A binder for this site on the Activator of Hsp90 ATPase homolog 1-like protein from Bacteroidota has to cover chemically mixed ground. A lysine-rich strand lies beside a helical surface where acidic and hydrophobic side chains mingle, and any polar group that gives up its water needs a new partner. The binder here is a nanobody. All complexes described are computer models, and all outcomes are predictions drawn from them rather than measurements.

The target sequence: MADIKKKVIVDTDSEKTFRVFLQDLGNWWPKAYTWSQDQLVALKVNPIVNGFFTEIGPYGFQSDWGRITKIDDNSITFYWQIGPSRAPEPNPERASEVEISFNNENGYTKILLEHRNFSKHGTEGDTYEEMMASSEGWDYILATFVEYLLTKAP

The starting nanobody: QVQLQESGGGLVQAGGSLRLSCAASGRGVSLLPMGWFRQAPGKEREFVAAIRSNEDNTKYVDSVKGRFTISRDNSKNTVYLEMNSLKPEDTAVYYCGAPVVTNEDGSFGFRYTYWGQGTQVTVSS

This is the structural model for those sequences.
């Protein structure tokens, strides 16, 4: 089972890019890729070790996407606690892991995303990895981020 | 952020040759893989060829292997498609494309998000 490794190059400096990625998550993340979809109220991040990515939807809906295991000035690592059936996965032993870093290089920012340990999702882990690695997975998600970032002042 | 413009299309007799160019502008474009696609009337857009940024690492659809060659000149931010032994079936609008997200494993499974306006290639029998 292969890890997913994606790269994005943007002109925005790395500190701003990382800040926008986290603080504006609910503004740029594709709504179709949430439980709440068009009724999404907010996506929030508590940016500390053991903080959560949390979806807030209609009628008091609130559910975590995953727990942050590491965060520093230019990177974040968190459990991906959403199973192959799109159900929340409260057991971190059954979660995959995402690491995203924002690196200054030659006057631009290189974003690196790694999504690993899909086997922890169980027997559907390979199929789940293939979907997330496809053009409709992280490629689409990260492309919406870049589009959003272009609307922000330099 | 990335703008692409194709040129070099035209009318050519079967068996003839054309070279298409895709001029890319924007920061970091020399770091992006690039691809050529085509769309014939009444058909969906199809993949033709792709090239990665820092290697002569290329991929072609089977129907053009041996006839078409993709190349790039990073000093000019330009990608080329040399088309030889053209057939009427090659008639299409040709588009160049670039992804915003790339793989770290050298593969070609990209979601192409930047597109040019296209250039018409017509091959007469």
């Amino acid at each position: 089972m292969a890890d997913i490794k994606k790269k994005v190059i943007v002109d925005t400096d790395s500190e701003k890019t990382f800040r926008v990625f986290l603080q504006d998550l609910g503004n740029w993340w594709p709504k179709a890729y949430t439980w709440s979809q068009d009724q999404l109220v907010a996506l929030k991040v508590n940016p500390i070790v053991n903080g959560f990515f949390t979806e807030i939807g209609p009628y008091g809906f609130q559910s975590d996407w995953g727990r942050i295991t590491k965060i520093d000035d230019n990177s974040i690592t968190f459990y991906w606690q959403i199973g192959p059936s799109r159900a929340p996965e409260p057991n971190p032993e059954r979660a995959s892991e995402v690491e995203i870093s924002f690196n200054n290089e030659n006057g631009y920012t290189k974003i690196l995303l790694e999504h690993r340990n899909f086997s922890k999702h169980g027997t559907e882990g390979d199929t789940y990895e293939e979907m997330m690695a496809s053009s409709e997975g992280w490629d689409y998600i990260l492309a919406t981020f870049v589009e959003y970032l272009l609307t922000k002042a330099p | 952020q990335v703008q692409l413009q194709e040129s070099g299309g035209g009318l050519v007799q079967a068996g003839g040759s054309l070279r298409l160019s895709c001029a890319a502008s924007g920061r970091g474009v020399s770091l992006l893989p690039m691809g050529w696609f085509r769309q014939a009337p009444g058909k969906e857009r199809e993949f033709v060829a792709a090239i990665r940024s820092n290697e002569d690492n290329t991929k072609y659809v089977d129907s053009v292997k041996g006839r078409f060659t993709i190349s790039r000149d990073n000093s000019k931010n330009t990608v080329y498609l040399e088309m030889n032994s053209l057939k009427p079936e090659d008639t299409a609008v040709y588009y160049c494309g670039a992804p915003v997200v790339t793989n770290e494993d050298g593969s070609f499974g990209f979601r192409y998000t930047y597109w040019g306006q296209g250039t018409q290639v017509t091959v007469s029998s």

Numbering runs sequentially along each chain, without an antibody scheme. Each step makes one or more swaps in the template, the best design so far, and is judged against it.

The first step combines L31H in CDR1 with T102A, E104I and F110R in CDR3. Binder L31 grazes target Y108, and F110 grazes target D139. Binder T102 and E104 pair their backbones with target K7 and K5, respectively, and T102 adds a side-chain hydrogen bond and E104 a salt bridge, both to K7. The modelled interface deteriorates. The backbone pairing survives, H31 hydrogen-bonds to target K7, I104 lies against target K5, K6, K7 and L112, and R110 makes only glancing contact. Losing the two polar side-chain links may outweigh these gains, though no single swap can be blamed.

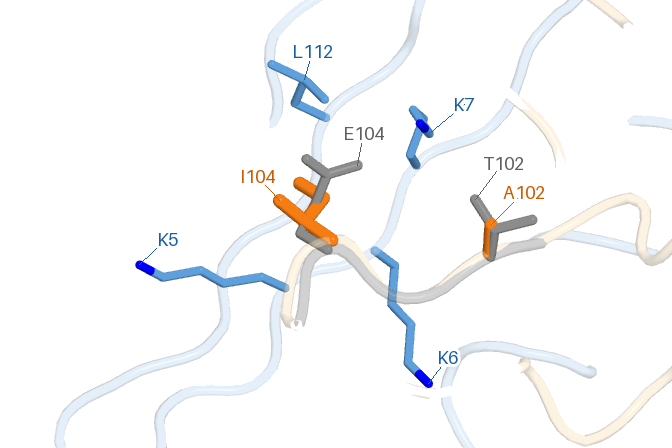
E104I and T102A near target K5, K6, K7 and L112, with old side chains gray, new ones orange and target residues blue. Here and below, any dashes link polar atoms that lie close in one sampled model; the description keeps to bonds found in a majority of the models.

Next come T102P and G109L, at the threonine bonded to target K7 and a CDR3 glycine that skims target D139. The variant is a far poorer predicted binder, with no dependable placement on the target. Proline lacks the amide hydrogen used in strand pairing, a plausible cause, but the bulky leucine may also contribute.

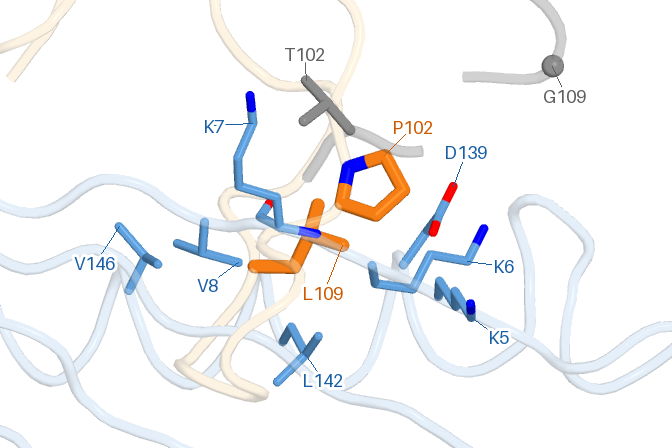
T102P and G109L laid onto the template's pose, with target K5 to V8, D139, L142 and V146.

E104Y alone replaces the glutamate salt-bridged to target K7. The modelled interaction gets weaker. Like isoleucine before it, tyrosine keeps the backbone bond and contacts target K5, K6, K7 and L112. Among these lysines, extra surface seems a poor trade for a negative charge.

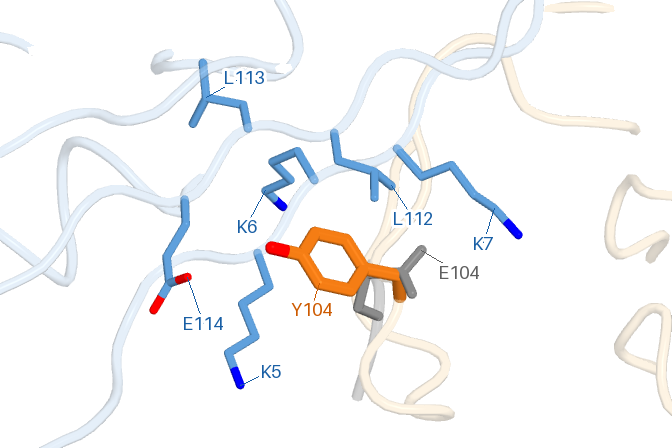
E104Y with target K5, K6, K7 and L112 to E114.

V100Y enlarges a CDR3 valine that rests on A143 and V146 of the target helix. The modelled interface deteriorates sharply, and the nanobody's position becomes uncertain. The ring may be hard to accommodate in this template, but there are no reliable contacts to show why.

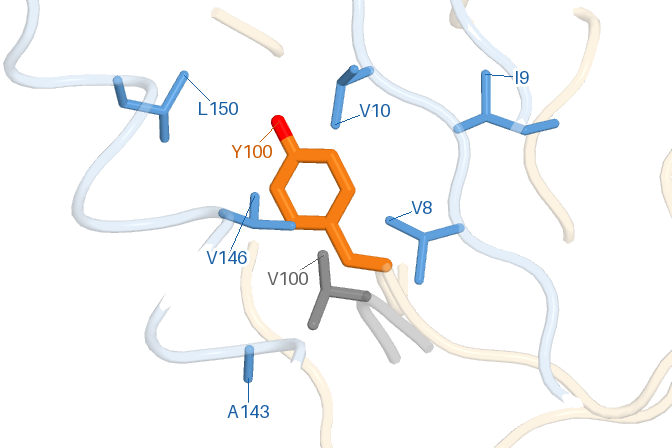
V100Y with target V8 to V10, A143, V146 and L150.

The following step brings R27G, V101P, N103T and E104M. Binder R27, in CDR1, leans on target D11. In CDR3, V101 nestles among target K6, V8, D139 and L142, N103 hydrogen-bonds to K6, and E104 pairs with K7 by charge. The predicted interaction gets much weaker, and no clear arrangement emerges. Disturbing so much of the strand-binding segment is a likely cause, though the swaps cannot be separated.

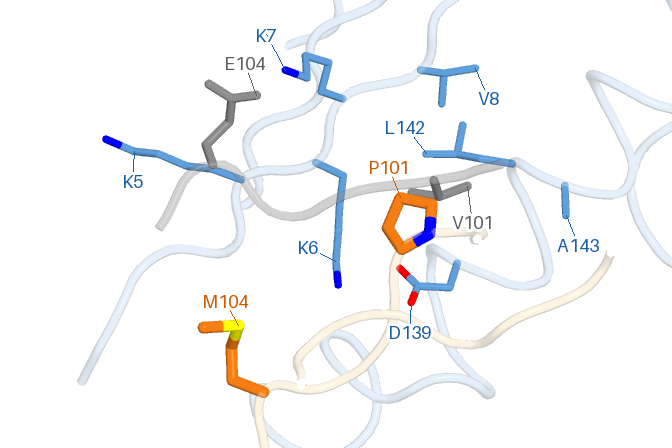
V101P and E104M laid onto the template's pose, with target K5 to V8, D139, L142 and A143.

Y114A trims a tyrosine at the end of CDR3 that has no lasting contact with the target. This is a much poorer predicted binder, and it docks unreliably. The contacts do not explain it; perhaps the ring supports the loop's shape.

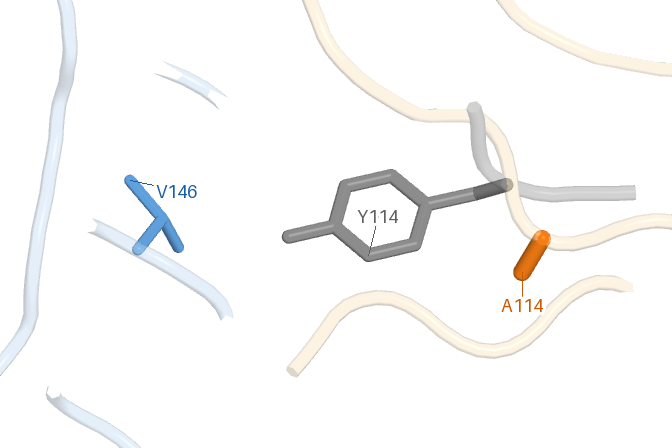
Y114A laid onto the template's pose, near target V146.

T113R changes the neighbouring binder residue, which also lacks a persistent partner. The modelled interface deteriorates, and its geometry is left in doubt. Although acidic target E147 is nearby, no salt bridge can be established, and the cause remains unclear.

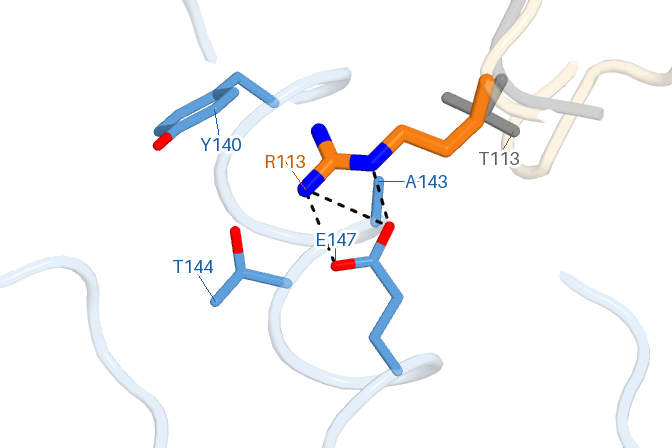
T113R with target Y140, A143, T144 and E147.

G28I adds a side chain to a CDR1 glycine that makes no regular contact. The modelled interface improves. Binder I28 settles against target I9, D11 and Y108, probably covering hydrophobic surface that glycine left open. This variant becomes the template.

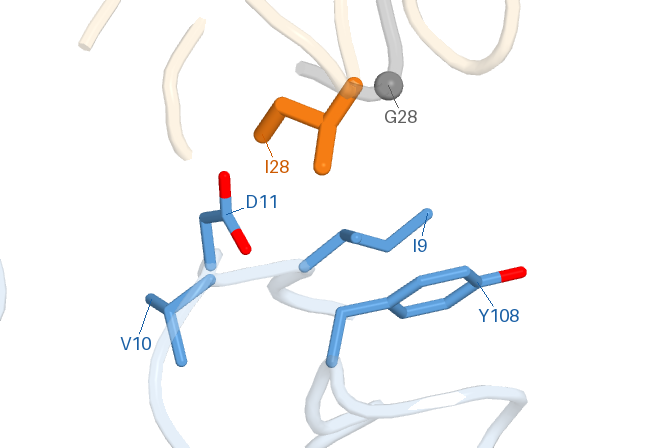
G28I with target I9, V10, D11 and Y108.

T102R and G109K alter the threonine paired with target K7 and the glycine beside target D139. The modelled interaction gets far weaker, with no trustworthy binding geometry. Arginine could be repelled by the target's lysines, although the effect of binder K109 cannot be told apart.

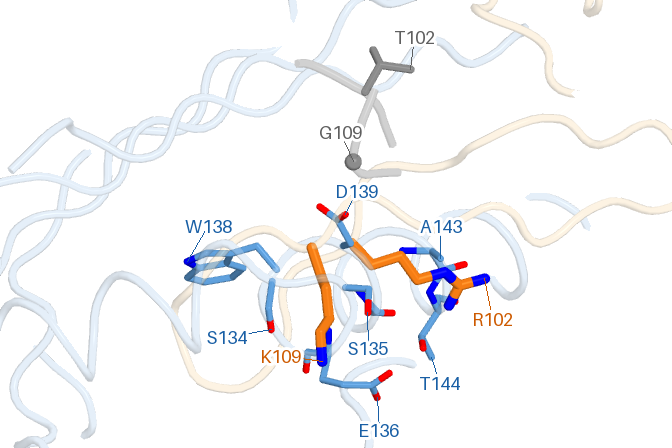
T102R and G109K laid onto the template's pose, with target S134 to E136, W138 to Y140, A143 and T144.

Now V100Y is combined with G109N, replacing the valine on target A143 and V146 and the glycine near target D139. The result is a far better predicted binder and the new template. Binder Y100 keeps the valine's contacts and hydrogen-bonds to target E147, while N109 only brushes D139. Binder Y112 gains contacts with target S135 and D139, and T102 loses its side-chain bond to K7. A ring with a hydroxyl tip plausibly suits a hydrophobic patch with an acidic rim. Yet V100Y alone fared badly in the starting design, so any benefit appears to depend on I28, N109 or both.

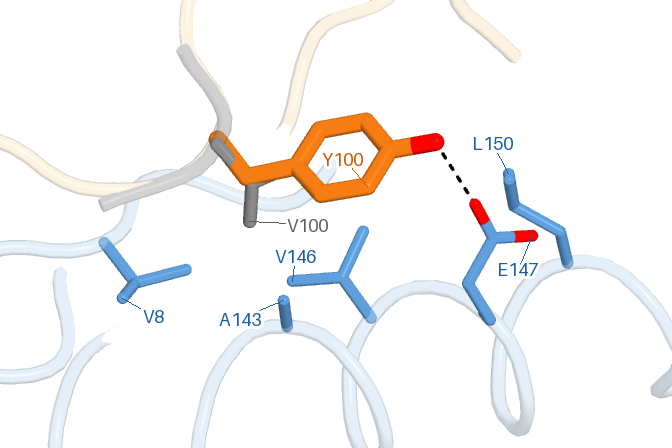
V100Y with target V8, A143, V146, E147 and L150.

R27K and N103V follow. In this template, binder R27 only skims target N106 and Y108, while N103 hydrogen-bonds to target K6. The modelled interface deteriorates greatly. Binder K27 gains a salt bridge to target D11 and V103 still touches K6, but the nanobody shifts, breaking the bonds from Y100 to target E147 and from E104 to target K5. Valine cannot replace asparagine's hydrogen bond, which may help hold the loop in register.

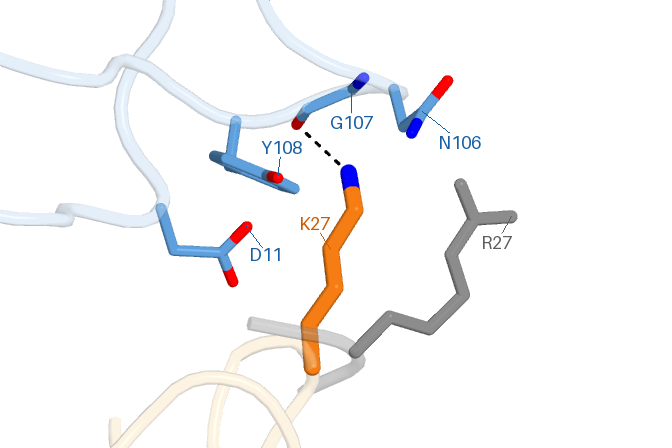
R27K with target D11, N106, G107 and Y108.

L32I and Y114R change a CDR1 leucine lying on target I9 and the tyrosine that now reaches target L150. The predicted interaction gets much weaker. Binder I32 keeps its contact, but R114 merely grazes target I9 and V146, and binder R111 loses a hydrogen bond to target S135. A charged group in these hydrophobic surroundings is the likelier culprit, though it is not isolated.

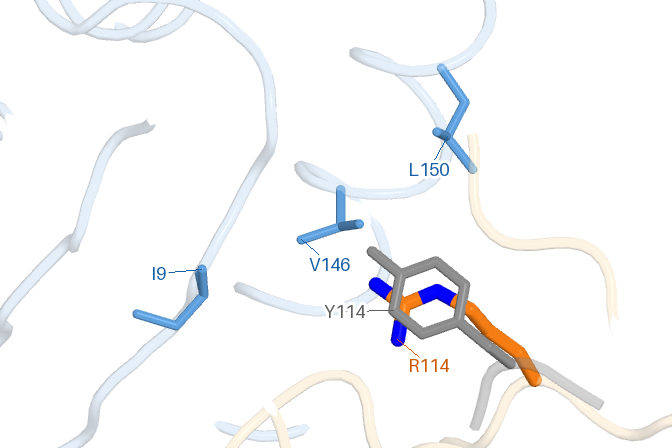
Y114R with target I9, V146 and L150.

G26K and Y114L replace a CDR1 glycine at the fringe of target D11 and that same tyrosine on target L150. The variant is a far poorer predicted binder. Binder K26 forms a salt bridge with D11, but L114 finds no stable partner, and despite some gains elsewhere, Y100 loses its bond to target E147. Together with the alanine and arginine variants, this suggests that CDR3 depends on the tyrosine at 114.

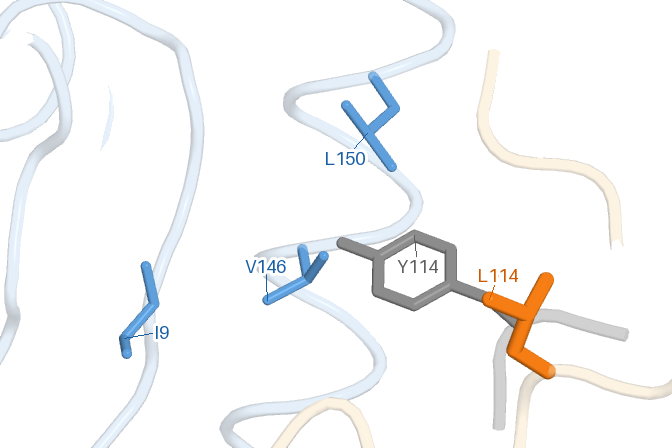
Y114L with target I9, V146 and L150.

Y112K exchanges a CDR3 tyrosine that hydrogen-bonds to the backbone of target S135 and covers D139, Y140 and A143. The modelled interface deteriorates severely, leaving the docking unresolved. Even with an aspartate close by, a flexible lysine probably cannot replace the ring's broad surface and well-placed hydroxyl.

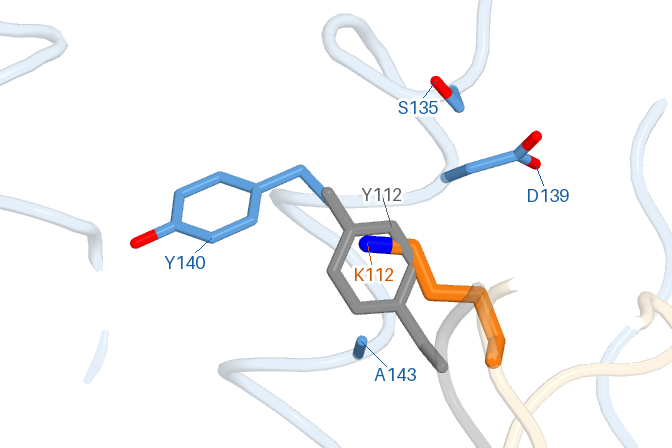
Y112K with target S135, D139, Y140 and A143.

Another step joins P33D in CDR1, R52S and E55G in CDR2, and T102E. Of the old residues, only T102 consistently engages the target, through its backbone bond with K7. The modelled interaction gets stronger, and all four swaps are kept. Binder E102 retains that bond and adds a salt bridge to K7, while the other three stay out of contact. Binder R111 reaches target A133 and S134, though it also nears the like-charged K6, and Y114 leaves target L150. The new charge pair is the most direct explanation, but indirect help from the other swaps is possible.

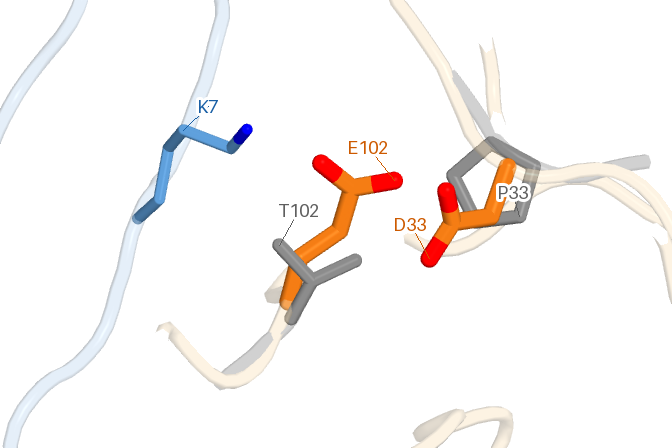
T102E and P33D, with target K7.

This last template is the best overall. It carries G28I, P33D, R52S, E55G, V100Y, T102E and G109N, and is a far better predicted binder than the start, with a confidently modelled interface.

The final sequence: QVQLQESGGGLVQAGGSLRLSCAASGRIVSLLDMGWFRQAPGKEREFVAAISSNGDNTKYVDSVKGRFTISRDNSKNTVYLEMNSLKPEDTAVYYCGAPYVENEDGSFNFRYTYWGQGTQVTVSS

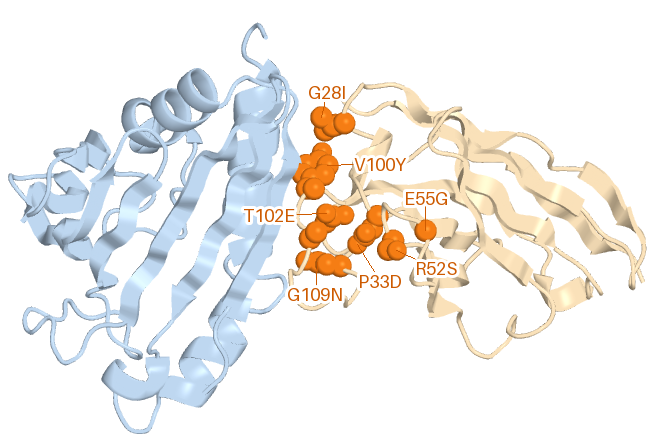
The whole final complex, with the target pale blue, the binder pale orange and side chains that differ from the start as orange spheres.

Along the target's lysine-rich strand, the predictions favor backbone pairing from binder positions 102 and 104, acidic side chains at both, and a hydrogen-bonding asparagine at 103, with V101 tucked between strand and helix. Around target I9 and Y108, they favor hydrophobic CDR1 residues, especially isoleucine at 28 alongside L31 and L32, with R27 reaching target D11. On the helical side, they favor tyrosine at 112 and, in the company of I28 and N109, at 100, while binder N109 and R111 supply polar partners for target D139. Tyrosine at 114 is worth keeping even without a direct contact. The models argue against variants with proline in the strand-binding segment, positive charge at 102, lysine or arginine at 112 to 114, or a new salt bridge to target D11 that comes with the loss of CDR3's hydrogen bonds.